The starting design is a 74-residue minibinder that rests its second and third helices against the target, a DUF3846 domain-containing protein from Corynebacterium. Every structure and binding effect described here is computed, not measured.

Target sequence: MTIGFLVNPDLTRRKITFELEHANQFLGGATEDRVAVAFQEDGSAYAALFNPDARAEGAEPNPVASLARNTADTGNSAFLQDPIRAISGSVIFVGAEGDDITDDIVEGVENSIRAVLNYREDNPEEYQLWRAAVINTEKQA

Starting design: SRFERAVRALLRRIRPEAERVIEEHGLNPADVRKVERIVELVESVMRNTGDVERAHRFFTAYILGFLDLRRRRQ

Predicted starting complex, target first:
Amino acid sequence: MTIGFLVNPDLTRRKITFELEHANQFLGGATEDRVAVAFQEDGSAYAALFNPDARAEGAEPNPVASLARNTADTGNSAFLQDPIRAISGSVIFVGAEGDDITDDIVEGVENSIRAVLNYREDNPEEYQLWRAAVINTEKQA
Amino acid sequence: SRFERAVRALLRRIRPEAERVIEEHGLNPADVRKVERIVELVESVMRNTGDVERAHRFFTAYILGFLDLRRRRQ
């Protein structure tokens, strides 16, 4: 059993207790192998699990998961602007190597949720453009 | 510098593509500014990542998104 932090595209979120091999059940995957890791930094305290087929299946873009991945990729937390590596559907944040999520990481994710909400309020046309770009990208790699 | 030449090479690829979009769709001035903003965003991505092909795919994704939003407005 692992404690994770489930964050949905509509920014609803909750802690979950689950078995790692059953993560697909929270992410909309039909089989256990329908789970991918969005990022893991060397020495990182956490990782993010997502369904790699969710975009092709029409799931809503997840701005919090996408921001977290872009921050990990580039070191720049200002970029909700990379539609190629964006994530659609729900995400589960867990500790490194599948460890339990910590309260510090949950707080960091909550700060990212606030940042996304502020960004959308301040930049509604750019958010819709990003969302449209994600939907129109051929597929997640 | 080599990096600045790569940024210029990217812009030489995408600016004609952006101009074709403007012309082919007969874009009004507000939509032209949105396309120009996309070019600026892609240059910023190139400067932040150093990855020309990622930046070009980024440009393509944003142009397709823009055209989709425009089509739905009509």
């Amino acid at each position: 059993m692992t404690i994770g932090f489930l964050v949905n595209p509509d920014l609803t979120r909750r802690k979950i207790t689950f078995e790692l091999e059953h993560a697909n059940q929270f992410l909309g995957g039909a089989t256990e192998d329908r789970v991918a890791v969005a990022f893991q930094e060397d020495g990182s305290a956490y990782a993010a699990l997502f369904n790699p087929d969710a975009r092709a299946e029409g799931a809503e873009p997840n701005p919090v998961a996408s921001l977290a991945r872009n921050t990990a990729d580039t070191g720049n937390s200002a970029f909700l602007q990379d539609p190629i590596r964006a994530i659609s559907g729900s995400v589960i944040f867990v500790g490194a190597e599948g460890d339990d999520i910590t309260d510090d990481i949950v707080e960091g994710v909550e700060n990212s949720i606030r940042a996304v909400l502020n960004y959308r309020e301040d930049n509604p046309e750019e958010y819709q453009l990003w969302r449209a770009a994600v939907i129109n990208t051929e597929k997640q790699a | 510098s080599r990096f600045e030449r790569a940024v210029r090479a990217l812009l030489r690829r995408i600016r004609p593509e952006a101009e074709r979009v403007i012309e082919e769709h007969g874009l009004n001035p507000a939509d032209v500014r949105k396309v120009e903003r996309i070019v600026e965003l892609v240059e910023s991505v190139m400067r932040n990542t150093g990855d020309v092909e990622r930046a070009h795919r980024f440009f393509t994704a944003y142009i397709l998104g823009f055209l989709d939003l425009r089509r739905r407005r009509q």

On helix 3, binder Y62 lies against target P83, L129, W130 and A133, flanked by binder F58 and L69. From helix 2, I38 also touches target L129, and R37 forms a salt bridge with target E126. Each candidate is compared with the parent sequence, the best design up to that point, and its mutations are kept only if it ranks higher.

## K34Y

Does K34Y affect how the binder holds the target? It doesn't appear to in the prediction. On helix 2, lysine only grazes target E125, while tyrosine lies against it and makes a hydrogen bond. Elsewhere, binder D68 loses its hydrogen bond to target N136, so gain and loss may cancel.

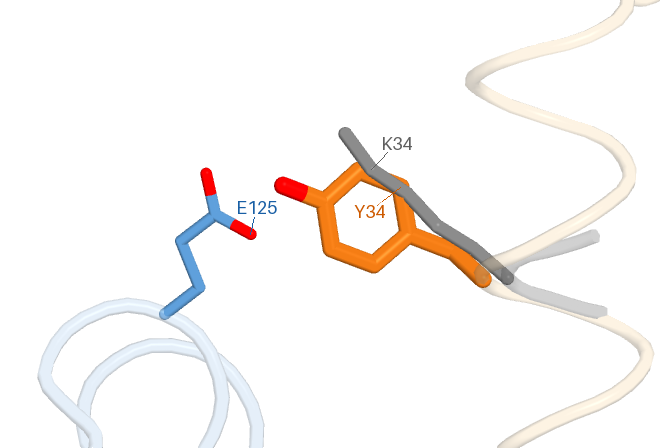
K34Y beside target E125, with the old side chain gray, the new one orange and target residues blue. Dashes in these pictures mark polar contacts in a single prediction; the text counts only contacts that most of the models share.

## Y62L

Is Y62L an improvement? No, predicted binding is neither better nor worse. Tyrosine spans target P83, L129, W130 and A133, whereas leucine reaches only L129. A fairly large hydrophobic side chain seems to serve here even without the ring.

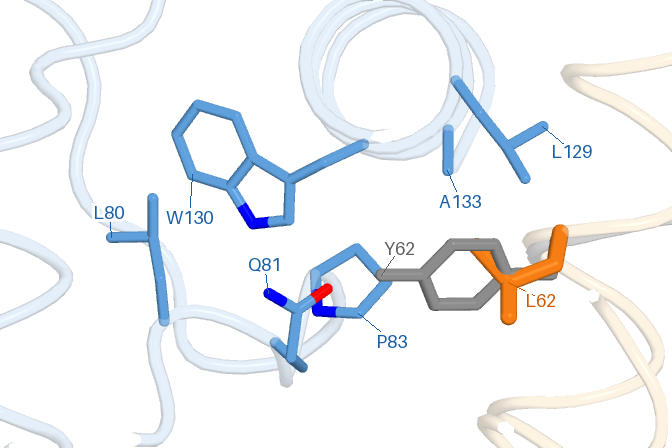
Y62L among target P83, L129, W130 and A133.

## L69K

How would L69K change engagement with the target? It weakens the modelled engagement. Leucine, late in helix 3, sits against target Q128, L129 and A132. The lysine candidate cannot be placed reliably, plausibly because this largely nonpolar patch offers a charge little in exchange for the water it must shed.

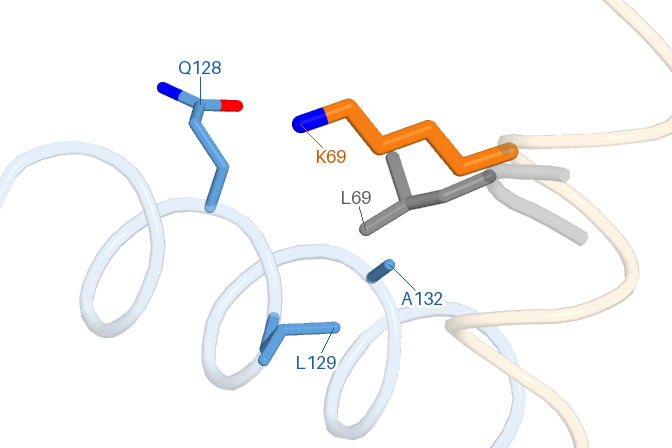
L69K facing target Q128, L129 and A132.

## N48D and D68N

Is binding diminished with N48D and D68N together? No, it is predicted to stay about level. On helix 2, position 48 goes from brushing target N76 to hydrogen bonding with it. On helix 3, the similarly sized N68 keeps the aspartate's hydrogen bond to target N136 and adds packing there. Target L129 meanwhile gains binder F66 and loses binder L69, and the exchanges bring no net advantage.

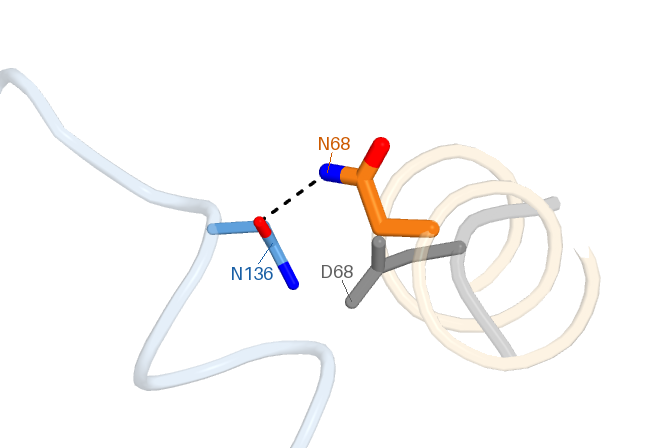
D68N next to target N136.

## F58K

Would dropping F58K from the panel mean missing a better binder? No, expected binding declines. The phenylalanine on helix 3 covers target Q81, D82 and P83, where a loop runs into a helix. Lysine yields no dependable arrangement, which suggests that its long, charged side chain fits poorly despite the nearby aspartate.

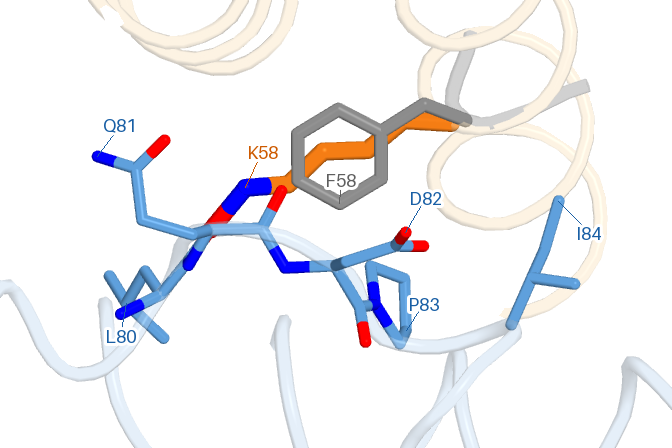
F58K by target Q81, D82 and P83.

## Y62Q

What verdict would you give Y62Q? Unfavourable: computed binding goes down. With glutamine replacing the ring that meets target P83, L129, W130 and A133, the binder's placement becomes uncertain. Since leucine is tolerated, the likely trouble is a polar amide in hydrophobic surroundings.

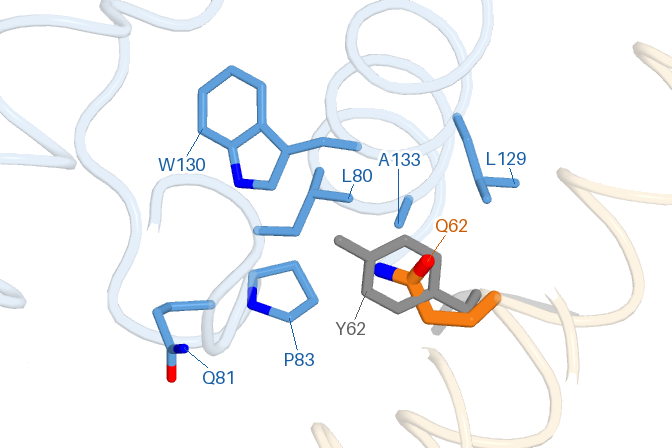
Y62Q with target P83, L129, W130 and A133.

## L69R

Tell me whether L69R affects binding. It seems to: predicted binding weakens. Leucine's packing against target Q128, L129 and A132 gives way to a complex too uncertain to read. Arginine echoes lysine, supporting the idea that a long, positive side chain is a poor match for this patch.

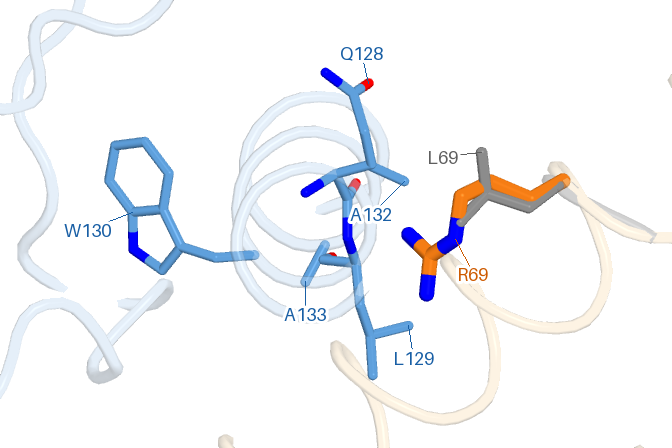
L69R laid onto the parent's pose, near target Q128, L129 and A132.

## L41F and D68L

Does pairing L41F with D68L improve binding? No, the prediction is a regression. In the parent sequence, L41 on helix 2 just reaches target Q81, and D68 hydrogen bonds to target N136. Leucine's side chain cannot make that bond, and phenylalanine adds bulk, but with both changed and no trustworthy structure, neither can be singled out.

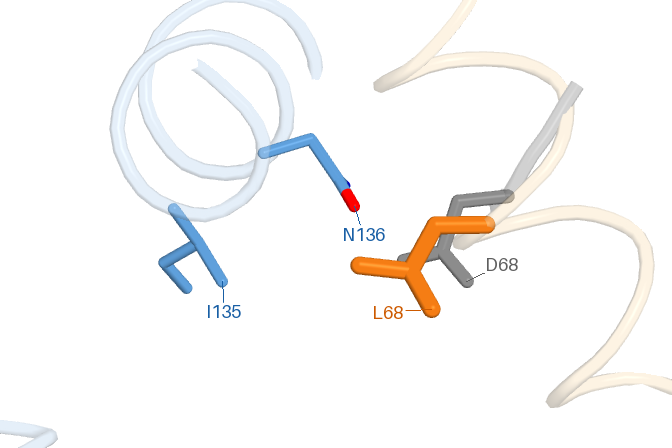
D68L beside target I135 and N136.

## R54E

How would R54E change engagement? It strengthens the modelled engagement, and E54 enters the parent sequence. Arginine, early in helix 3, forms salt bridges with target D73 and D82 but presses against the positive target R85. Glutamate reverses the arrangement, pairing with R85 while sitting near the negative D82. Binder F58 also picks up target I84. Complementing R85 appears to be worth more here than pairing with the aspartates.

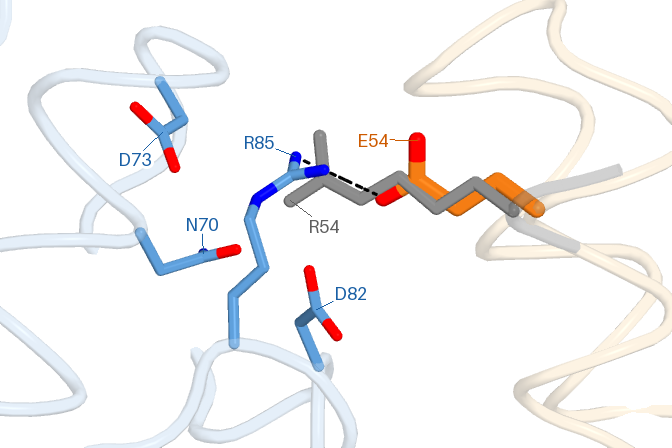
R54E among target D73, D82 and R85.

## Y62V

Is binding diminished in the Y62V candidate? Yes, and the predicted loss is large. In the current parent sequence, tyrosine hydrogen bonds to the backbone of target Q81 as well as covering P83, L129, W130 and A133. Valine leaves the binding geometry unresolved. It is hydrophobic like leucine, but shorter and branched next to the backbone, so it may both fall short of the patch and suit the helix less well.

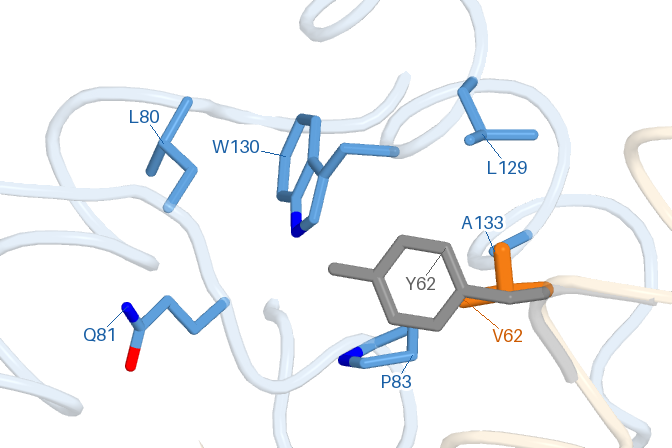
Y62V laid onto the parent's pose, with target Q81, P83, L129, W130 and A133.

## L69F

If we set L69F aside, do we miss a better binder? No, computed binding declines. Leucine here touches target L129 and A132, and no reliable fit emerges for phenylalanine. Charge cannot explain this loss, so size and shape probably matter too: every replacement tried reaches further than leucine.

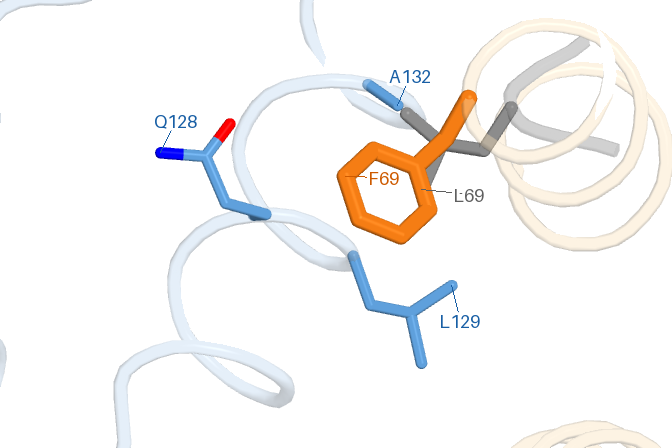
L69F facing target Q128, L129 and A132.

## A61I

What is your verdict on A61I? Neutral: predicted binding is flat. Alanine, midway along helix 3, touches target P83, and isoleucine extends that contact to I84 and A133. Binder L69, however, loses target L129, perhaps offsetting the added packing.

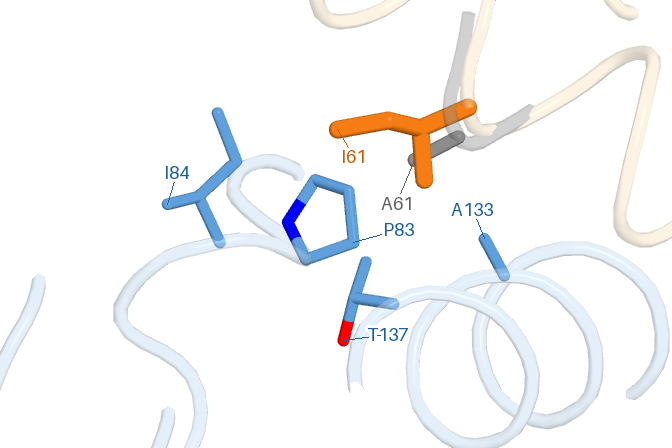
A61I among target P83, I84, A133 and T137.

## A61K and L64F

Do A61K and L64F together affect binding? They seem to: modelled binding weakens sharply. In the parent sequence, A61 meets target P83, while L64, a turn further along, skims target N136. The candidate has no credible docked position. Lysine may force a charge into a close, nonpolar space, or phenylalanine may crowd its surroundings, but the pair cannot tell us which.

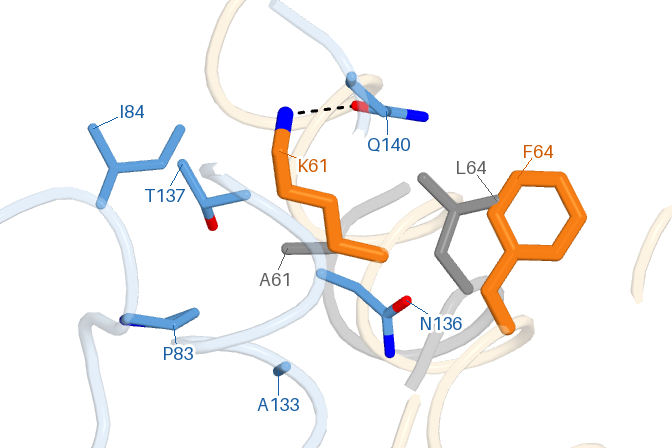
A61K and L64F near target P83, A133, N136 and Q140.

## D68Q

Does D68Q represent an improvement? No, it is a predicted regression. Aspartate both lies against target N136 and hydrogen bonds to it, while glutamine keeps only the bond. Binder T60 gains target Q140, and binder A61 loses target P83. Since asparagine is tolerated alongside N48D, extra length is a likelier cause than lost charge.

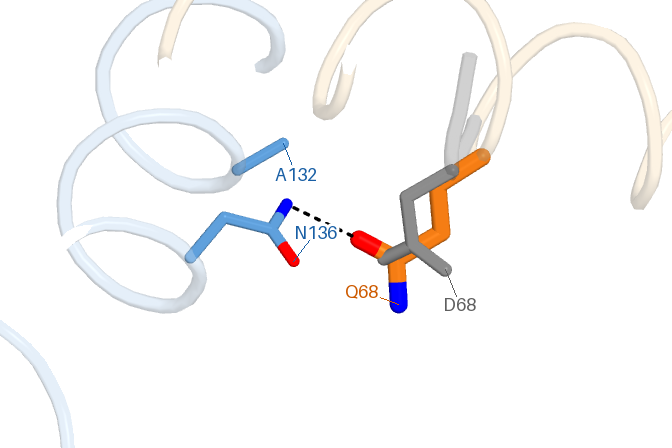
D68Q beside target A132 and N136.

## V42A and R72A

How would V42A with R72A change engagement? They strengthen it greatly in the prediction, and both join the parent sequence. Neither position 42 on helix 2 nor position 72 on helix 3 holds a steady target contact, before or after, so direct contacts do not explain the gain.

Elsewhere, binder R57 gains a backbone hydrogen bond to target Q140, binder T60 settles against Q140, and binder A61 trades target P83 for A133. Binder F58 and D68 lose packing against target I84 and N136, respectively. Alanine favours helices and may let these seat differently. R72 also lies near the positive target R131 in the starting design, so removing its charge could help. Neither mutation can be credited alone.

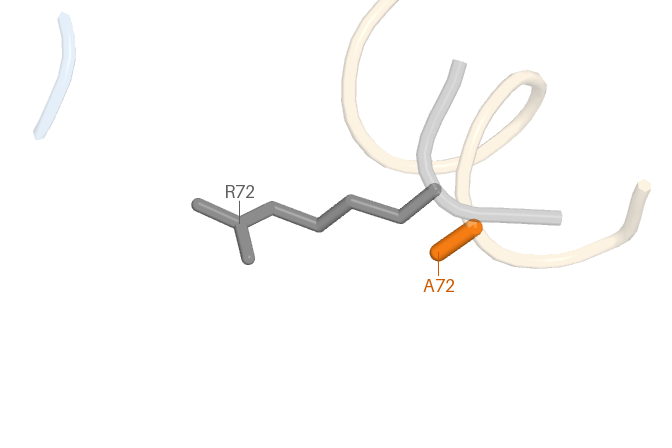
R72A, with no target residue close enough to be drawn.

## R57K and D68E

Is binding diminished by R57K with D68E? Yes, expected binding falls, although both charges are conserved. On helix 3, K57 retains the arginine's contact with target I84 and the backbone hydrogen bond to Q140, but no longer packs against Q140. E68 still bonds to target N136 but lacks the salt bridge that D68 now makes with target K139. Either loss could account for the decline.

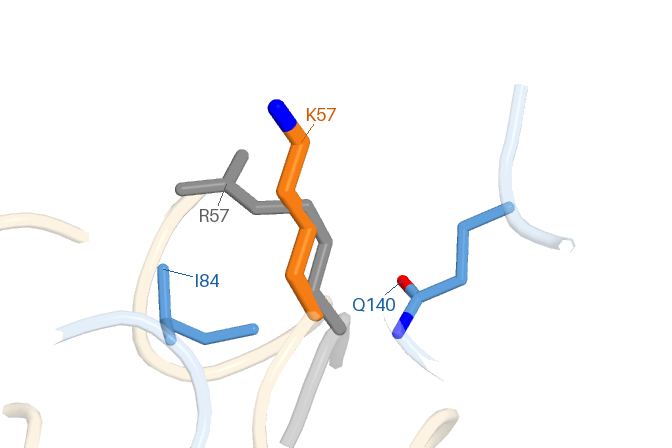
R57K with target I84 and Q140.

## L64Q

Would leaving out L64Q cost us a better binder? No, predicted binding drops steeply. Both leucine and glutamine rest on target N136, so the local contact explains little. Binder I38 gains target L129, but binder R57 loses its backbone bond to target Q140, and binder A61 leaves target A133. Leucine's nonpolar side chain may help keep this stretch of helix 3 seated.

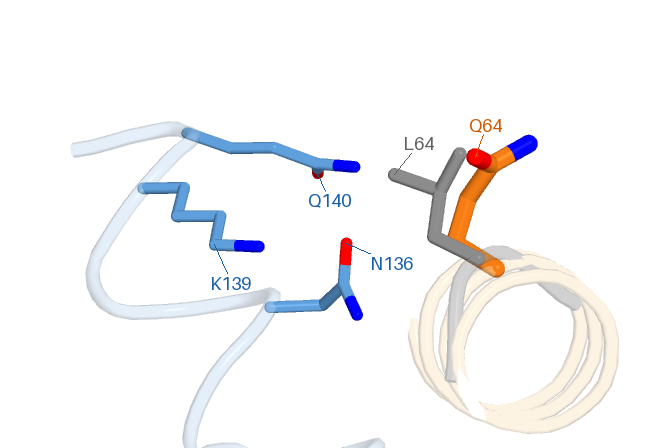
L64Q near target N136, K139 and Q140.

## F58A

What verdict would you give F58A? Strongly favourable: computed binding rises by a wide margin, and the mutation is kept. Phenylalanine touches target D82 and P83, alanine only P83. Yet helix 2 gains contacts, with I38 against target L129, L41 against target Q81 and V45 against target D82. Removing the ring plausibly lets that helix close in, which the long lysine tried in the starting design would not readily allow.

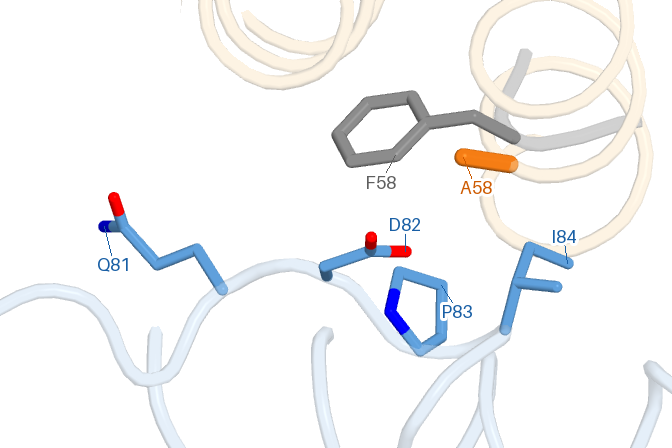
F58A by target Q81, D82, P83 and I84.

## The resulting design

The best design overall carries V42A, R54E, F58A and R72A. It ranks far above the start in predicted binding, and its interface is modelled with confidence.

Final sequence: SRFERAVRALLRRIRPEAERVIEEHGLNPADVRKVERIVELAESVMRNTGDVEEAHRAFTAYILGFLDLRRARQ

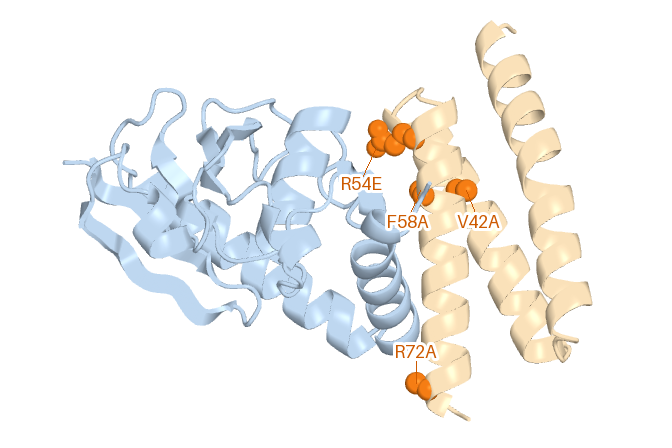
The whole final complex, with the target pale blue, the binder pale orange and side chains that differ from the start as orange spheres.

So what does this target want from a binder? The predictions favour a hydrophobic centre on helix 3. Binder position 62 takes tyrosine over target P83, L129, W130 and A133, with leucine tolerated. Leucines suit positions 69, against target L129 and A132, and 64, against target N136. Position 58 does best as a small alanine, while 61 accepts alanine or isoleucine.

Around that centre, the predictions favour glutamate at binder position 54 facing target R85, and a short aspartate at 68 facing target N136 and K139. In the final model, binder R57 lies against target I84 and Q140, and binder K34 and R37 pair with target E125 and E126. Alanines at binder positions 42 and 72 are favoured as a pair.

The predictions argue against lysine at binder position 58, glutamine or valine at 62, glutamine at 64 or 68, and lysine, arginine or phenylalanine at 69.